Tuning a minibinder against a CpXC domain-containing protein

A phenylalanine juts from a helix of our target, a CpXC domain-containing protein from Bacteroidales, with a cysteine beside it and an isoleucine one turn along. It belongs to a helical surface that mixes oily side chains with polar and charged ones, and a 65-residue minibinder is modelled against that surface. All structures and binding effects described here are computed, not measured in a lab.

The target sequence, which may be one domain of the full protein: MKPTKNKFHCPACQHTKMLFATKEEAIRFLKYNADDIEHETGKRPVRTYYCTACGGWHITSKPQSSDYHSLVKRYGETDGKKIFDEVSAIKGRRHGIKEGLCRKIKDLRHIMRFETIDLERCQSLINELIGYFETVMGNGLEEETSVMKLFSKFSHLCFQFIEKKRLQTQIA

The starting binder: MSKLKNLSEKERYDYVQKAKKRFGKKLMKLIKKGGFKDSPKTVKKLFELQEEVIKEADEELEKKK

The predicted pose of the binder on its target:
Amino acid sequence: MKPTKNKFHCPACQHTKMLFATKEEAIRFLKYNADDIEHETGKRPVRTYYCTACGGWHITSKPQSSDYHSLVKRYGETDGKKIFDEVSAIKGRRHGIKEGLCRKIKDLRHIMRFETIDLERCQSLINELIGYFETVMGNGLEEETSVMKLFSKFSHLCFQFIEKKRLQTQIA
Amino acid sequence: MSKLKNLSEKERYDYVQKAKKRFGKKLMKLIKKGGFKDSPKTVKKLFELQEEVIKEADEELEKKK
Repeated sequence: MKPTKNKFHCPACQHTKMLFATKEEAIRFLKYNADDIEHETGKRPVRTYYCTACGGWHITSKPQSSDYHSLVKRYGETDGKKIFDEVSAIKGRRHGIKEGLCRKIKDLRHIMRFETIDLERCQSLINELIGYFETVMGNGLEEETSVMKLFSKFSHLCFQFIEKKRLQTQIA
Repeated sequence: MSKLKNLSEKERYDYVQKAKKRFGKKLMKLIKKGGFKDSPKTVKKLFELQEEVIKEADEELEKKK
């Protein structure tokens, strides 16, 4: 379906833009039409945003930029730098959380390769990893693919640990 | 007890993969609820969660027969 009938002049950006009544409609359109739009225009839409001037949602091929120069150009030096510092701190915290997850999952996997495992060390690592995942989920990071992959690995290791603990202690 | 002996290799693989996937979903929900606040019971909770998903998988196998 070609959405040319849903194009309106946007006063905020002074371009013709598609206008969607709800975020869900804009996301659905982007999900199903991005390939066709890219083929026809050479630019792939990558996100949605709300436009107060139009009172609705648009799609755009421009990624949300957080680099210093783009932020300063958009918001001025003072506000741009402030936003950059805030975004950089968030990225740094998220990176640190992921590195901790990755390292501890590797440690747990290594222990799991032995025939007889150190049950107390595995339990300690599992407790630490649960704490990391509680932090991740409290901050909404579980939507990231890399985090979900790490969680899948962790979940499988927990499943395996219970089986090994059962065998080593003969708990029925 | 377990009906795995009567299953093909593919059916056994599917059974185990479904149980592991369901375990992961339930584990995520429990972590989100803060269900591991009392860390001395972590292993018991994991054991109970695994037993729950195995029971559910066994019930689904009985329905297919």

That phenylalanine is the target's Phe159. The binder's second helix lies against it and reaches across to target Phe151 and Met137, while its third helix meets target Asn127, Ile162 and Arg166. Every mutation is made in the binder, and each mutant is built on and compared with the best design so far, called the template.

Does Thr42Ser make a better binder, a worse one, or an equivalent one? An equivalent one, by prediction. Thr42, on the binder's third helix, hydrogen-bonds to target Asn127, and serine keeps that bond. Threonine's extra methyl group seems to add little, and the template stays as it is.

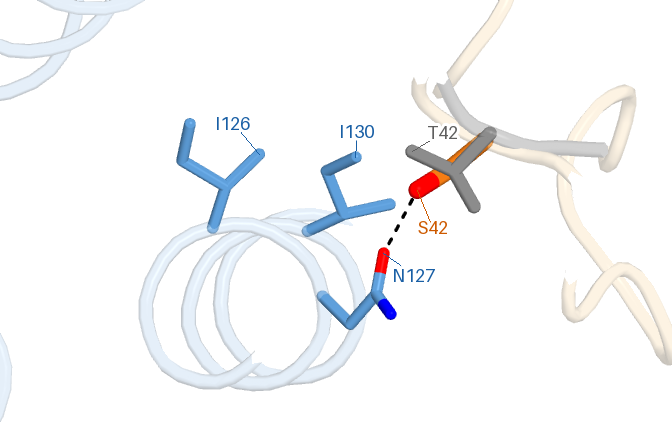
Thr42Ser beside target Ile126, Asn127 and Ile130, with the old side chain in gray, the new one in orange and target residues in blue. Each close-up shows one of several predicted models, with close polar atoms joined by dashes; a bond that most other predictions lack is treated as absent in the text.

Is binding impaired by Ile31Arg? Yes, it is predicted to be severely impaired. Ile31, on the binder's second helix, rests against target Phe133, Glu134 and Met137. Arginine might look like a partner for the glutamate, but the mutant has no reliable placement on the target. A long, charged side chain probably fits poorly against the neighbouring ring and methionine.

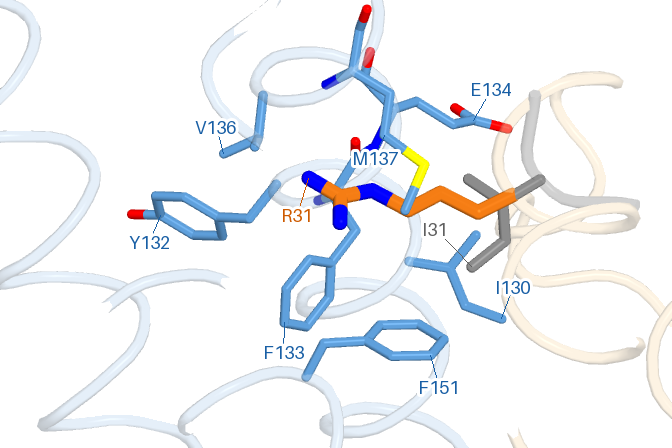
Ile31Arg laid onto the template's pose, near target Phe133, Glu134, Met137 and Phe151.

Would Ala19Ser make this design worse at binding the target, or better? Neither, according to the prediction. This second-helix position only grazes target Phe159 with either side chain, so an added hydroxyl apparently has little to disturb. Alanine stays.

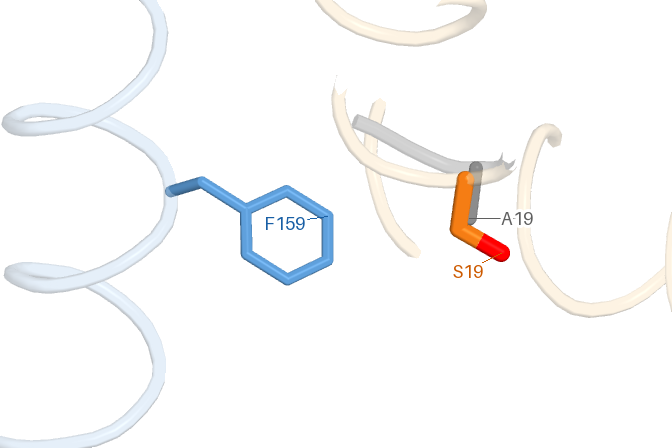
Ala19Ser next to target Phe159.

Suppose Phe36Gln + Gln50Leu were present. Would the design become a poorer binder? Yes, a far poorer one is predicted. In the template, the binder's loop residue Phe36 leans on target Ile130. Its third-helix Gln50 touches target Phe159 and Ile162 and hydrogen-bonds to Arg166 and the Phe159 backbone. The mutant, which finds no convincing pose, makes an oily contact polar and a polar contact oily. Either change could be responsible.

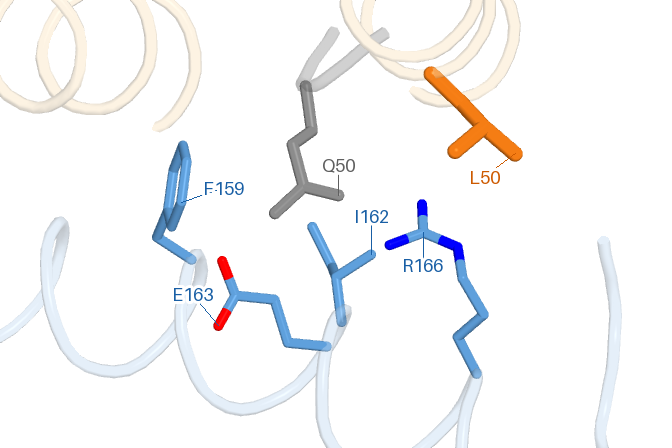
Gln50Leu laid onto the template's pose, with target Phe159, Ile162, Glu163 and Arg166.

How does Leu27Tyr rate: better, worse, or equivalent? Much worse in predicted binding. Leu27 points from the binder's second helix into a patch formed by target Phe151, Phe154 and Ser155. No dependable complex emerges with tyrosine, whose rigid ring and hydroxyl may be more than this space can hold, despite the aromatic neighbours.

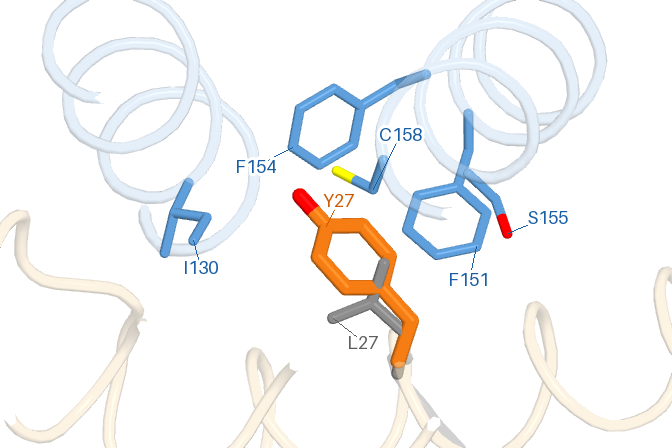
Leu27Tyr overlaid on the template's pose, among target Phe151, Phe154, Ser155 and Cys158.

Does Ile31Val impair binding? No, predicted binding is preserved. Valine still meets target Phe133 and Glu134 but no longer reaches Met137, and the backbone of binder Phe36 gains a hydrogen bond to target Glu134. Set beside the arginine result, this suggests that a compact, nonpolar side chain matters more than its exact length. With no clear gain, isoleucine stays.

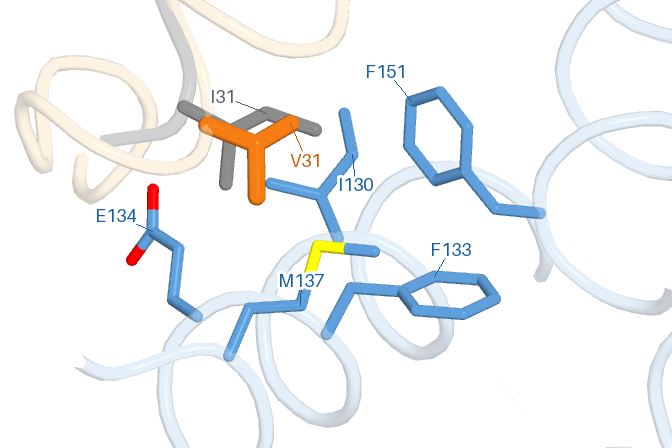
Ile31Val with target Phe133, Glu134 and Met137.

Hypothetically, would Lys20Phe + Phe36Met weaken binding or strengthen it? It is predicted to weaken it greatly. The binder's Lys20, on the second helix, lies along target His156 and Phe159, and its Phe36 covers target Ile130. A stiff ring may not follow the lysine's path, or methionine may be a poor substitute in the loop. The mutant has no trustworthy pose, and the two effects cannot be separated.

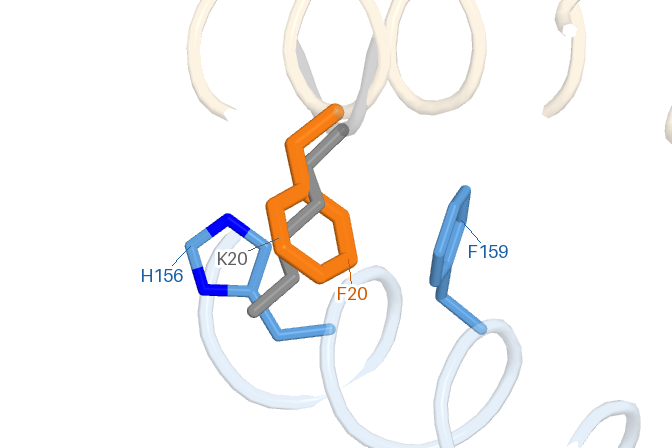
Lys20Phe laid onto the template's pose, beside target His156 and Phe159.

If Leu27Ala were present, would this be a poorer binder? Yes, it is computed to be far poorer, with no well-defined position on the target. Alanine is probably too short to replace leucine against target Phe151, Phe154 and Ser155. Since tyrosine also fares badly, the site appears to want a nonpolar side chain of intermediate size.

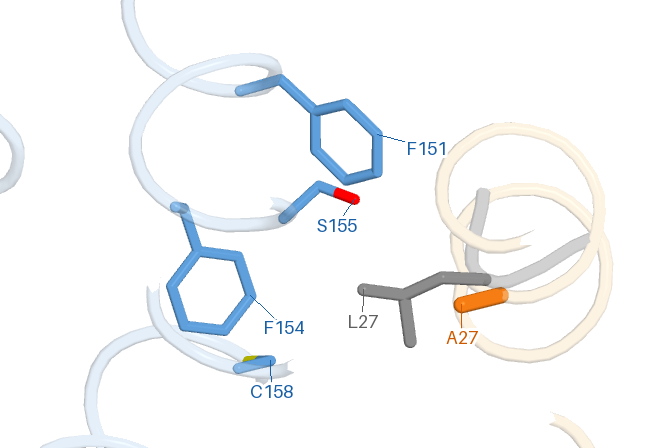
Leu27Ala overlaid on the template's pose, with target Phe151, Phe154, Ser155 and Cys158.

Take Gln50Leu alone: better binder, worse binder, or equivalent? A much worse binder, by prediction, and again without a reliable pose. Leucine could offer an oily surface to target Phe159 and Ile162, but its side chain cannot make glutamine's hydrogen bonds to Arg166 and the Phe159 backbone. That suggests a polar group matters here. This mutation is also enough to account for the earlier pair's result, leaving the effect of Phe36Gln unknown.

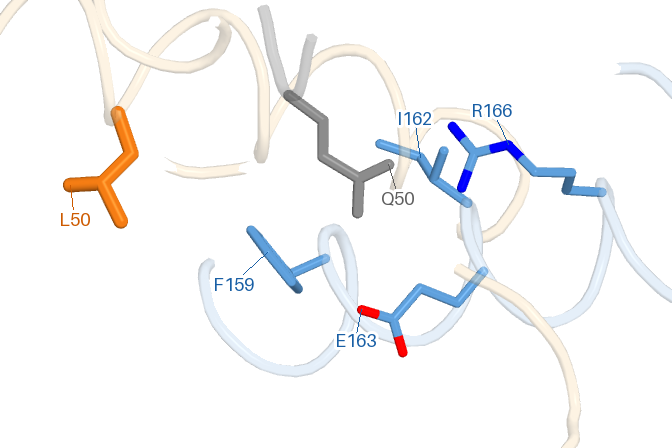
Gln50Leu placed on the template's pose, near target Phe159, Ile162, Glu163 and Arg166.

Is binding impaired by Phe23Leu + Phe36Met? Yes, the predicted loss is large. Binder Phe23, on the second helix, spreads its ring over target Cys158, Phe159 and Ile162, while binder Phe36 meets target Ile130. Without both rings, the design cannot be placed with confidence, perhaps because it loses broad packing surfaces. Phe36Met appears in two poor mutants, but neither isolates it.

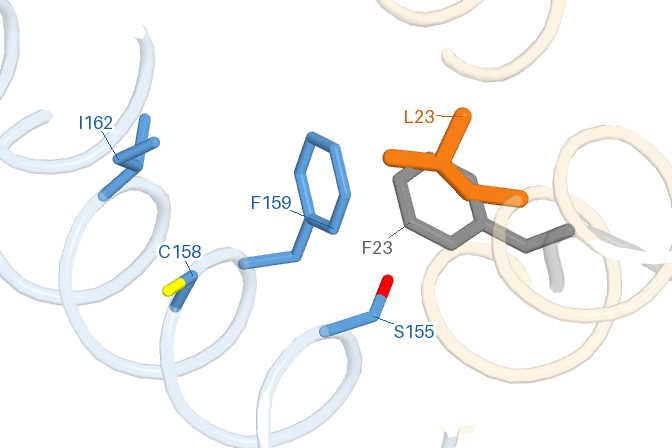
Phe23Leu against target Ser155, Cys158, Phe159 and Ile162.

Would Thr42Phe + Leu46Val make binding worse or better? Far worse, the prediction says. On the binder's third helix, phenylalanine removes the hydroxyl that bonds to target Asn127, which serine had kept, and valine shortens the side chain that reaches target Ile162. No convincing complex results. The lost bond, the added bulk and looser packing are all plausible causes.

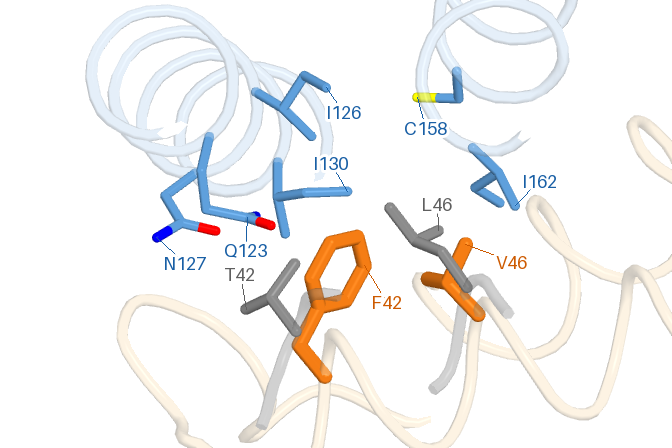
Thr42Phe + Leu46Val with target Gln123, Asn127, Ile130, Cys158 and Ile162.

Suppose the binder carried Phe47Ala. Would it become a poorer binder? No, it is predicted to be a better one, and this mutant becomes the template. Phe47, on the binder's third helix, touches target Ile162 and Arg166, whereas alanine touches only Ile162. Binder Phe23 also loses its contact with that isoleucine. These losses do not explain the gain, though the large ring may have been an awkward fit.

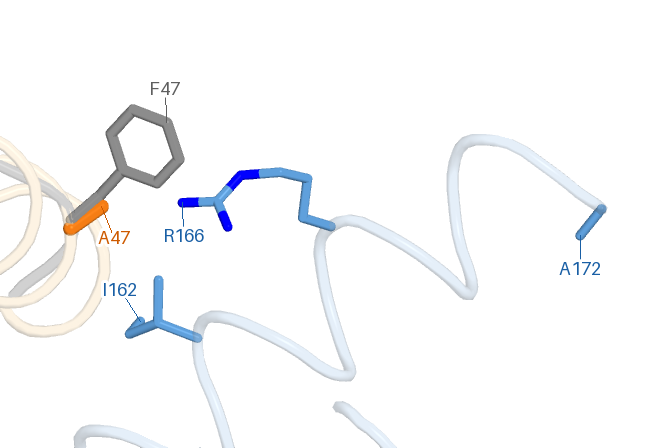
Phe47Ala near target Ile162 and Arg166.

Is Val43Ala + Leu46Trp better, worse, or equivalent? Its predicted binding is much worse. Binder Leu46 touches target Cys158 and Ile162 in this template, and tryptophan adds Gln123, Ile126, Ile130 and Phe161. A turn away, however, alanine gives up binder Val43's hold on target Gln123, Phe161 and Lys165. Binder Thr42 loses its bond to target Asn127, and binder Ala47 leaves target Ile162, although binder Phe23 regains it. The tryptophan may wedge the third helix away, or the valine may simply be missed.

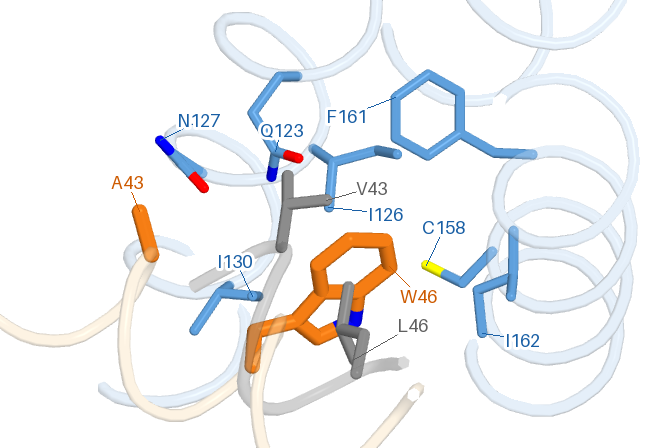
Val43Ala + Leu46Trp among target Gln123, Ile126, Ile130, Cys158, Phe161 and Ile162.

Does Gln50Tyr + Glu51Asp impair binding? Not at all; predicted binding is enhanced, and both mutations join the template. Tyrosine keeps glutamine's contacts with target Phe159 and Ile162, and trades the old hydrogen bonds for packing and a hydrogen bond with target Glu163. Unlike leucine, it offers both a nonpolar face and a polar tip. Next door, binder Glu51 had no lasting contact, but the shorter aspartate forms a salt bridge with target Arg166. Either mutation, or both, may supply the gain.

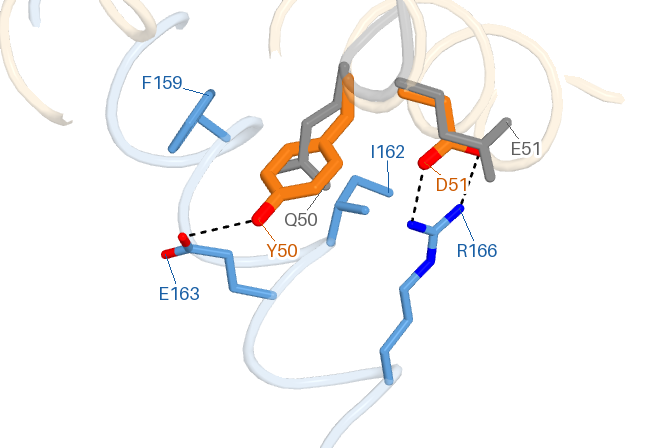
Gln50Tyr + Glu51Asp with target Phe159, Ile162, Glu163 and Arg166.

Hypothetically, would Lys32Leu + Lys37Glu leave the binder worse or better? Much worse in predicted binding, with no dependable pose. Binder Lys32, on the second helix, rests on target Met137, and binder Lys37, in the loop, just brushes target Glu134. Putting a negative charge near that glutamate could cause repulsion, though the branched leucine may also contribute.

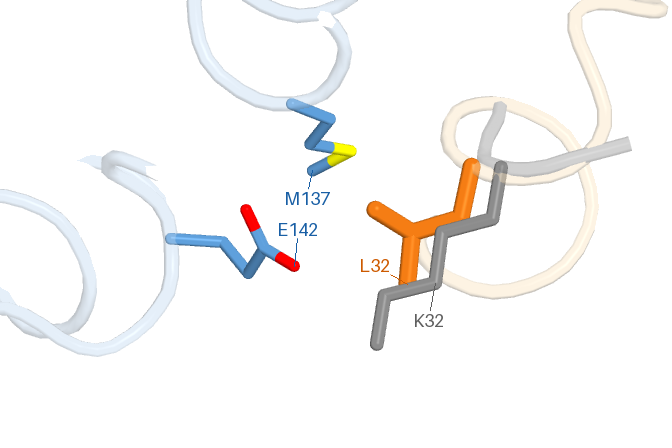
Lys32Leu laid onto the template's pose, beside target Met137 and Glu142.

Suppose Leu27Met + Ser39Arg were present. Would binding be poorer? No, it is predicted to improve, and the pair is carried forward. Methionine keeps leucine's contacts with target Phe151, Phe154 and Ser155 and extends to Cys158, so its flexible chain seems to fit where tyrosine and alanine do not. On the binder's third helix, Ser39 had no steady partner. Arginine there lies against target Asn127, makes a backbone hydrogen bond with it, and forms a salt bridge with target Glu134. Binder Ile31 also picks up target Phe151. The credit cannot be divided between the mutations.

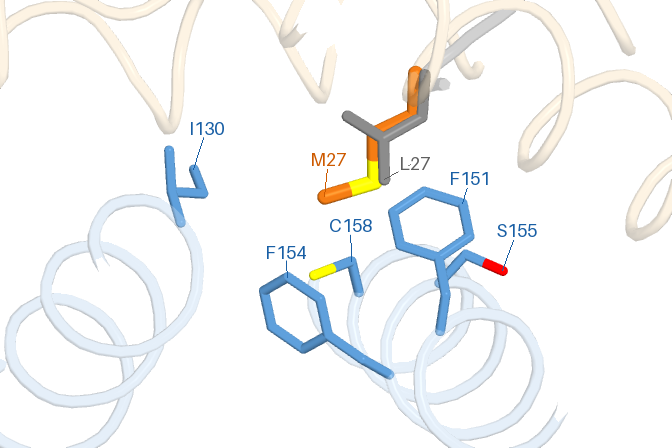
Leu27Met among target Phe151, Phe154, Ser155 and Cys158.

Does Lys32Trp give a better binder, a worse one, or an equivalent one? An equivalent one, by prediction, so lysine stays. Tryptophan rests on target Met137 just as lysine does, and its larger surface finds no new partner. The positive charge at this position therefore seems dispensable.

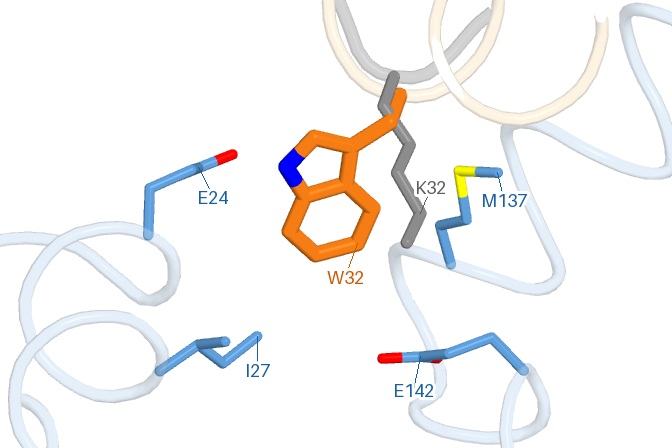
Lys32Trp near target Met137 and Glu142.

The best design overall carries Leu27Met + Ser39Arg + Phe47Ala + Gln50Tyr + Glu51Asp. It is predicted to bind far better than the starting design, with a confidently modelled interface.

Its sequence: MSKLKNLSEKERYDYVQKAKKRFGKKMMKLIKKGGFKDRPKTVKKLAELYDEVIKEADEELEKKK

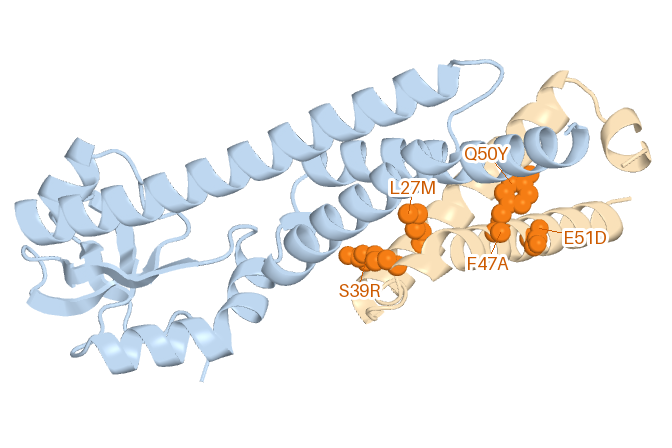
The final complex, with the target in pale blue, the binder in pale orange and the side chains that differ from the start as orange spheres.

For this target, the predictions favor a closely fitted nonpolar face on the binder's second helix. Phe23 covers target Cys158 and Phe159, and binder Met28 meets target Met137, Met148 and Phe151. Position 27 suits a medium-sized side chain, methionine or leucine, and position 31 a compact one, isoleucine or valine. Binder Phe36, Val43 and Leu46 extend the packing through the loop and third helix, though their importance is inferred only from paired mutations.

Around that core, the predictions favor polar partners on the binder: a small hydroxyl side chain at 42 for target Asn127, arginine at 39 for target Glu134, aspartate at 51 for target Arg166, and a residue at 50 that can both pack and hydrogen-bond. Alanine is preferred to phenylalanine at 47, while 19 accepts serine and 32 accepts tryptophan. The changes to avoid are arginine at 31, a tiny or bulky residue at 27, a purely oily one at 50, and combinations that add bulk on the third helix at the cost of its existing contacts.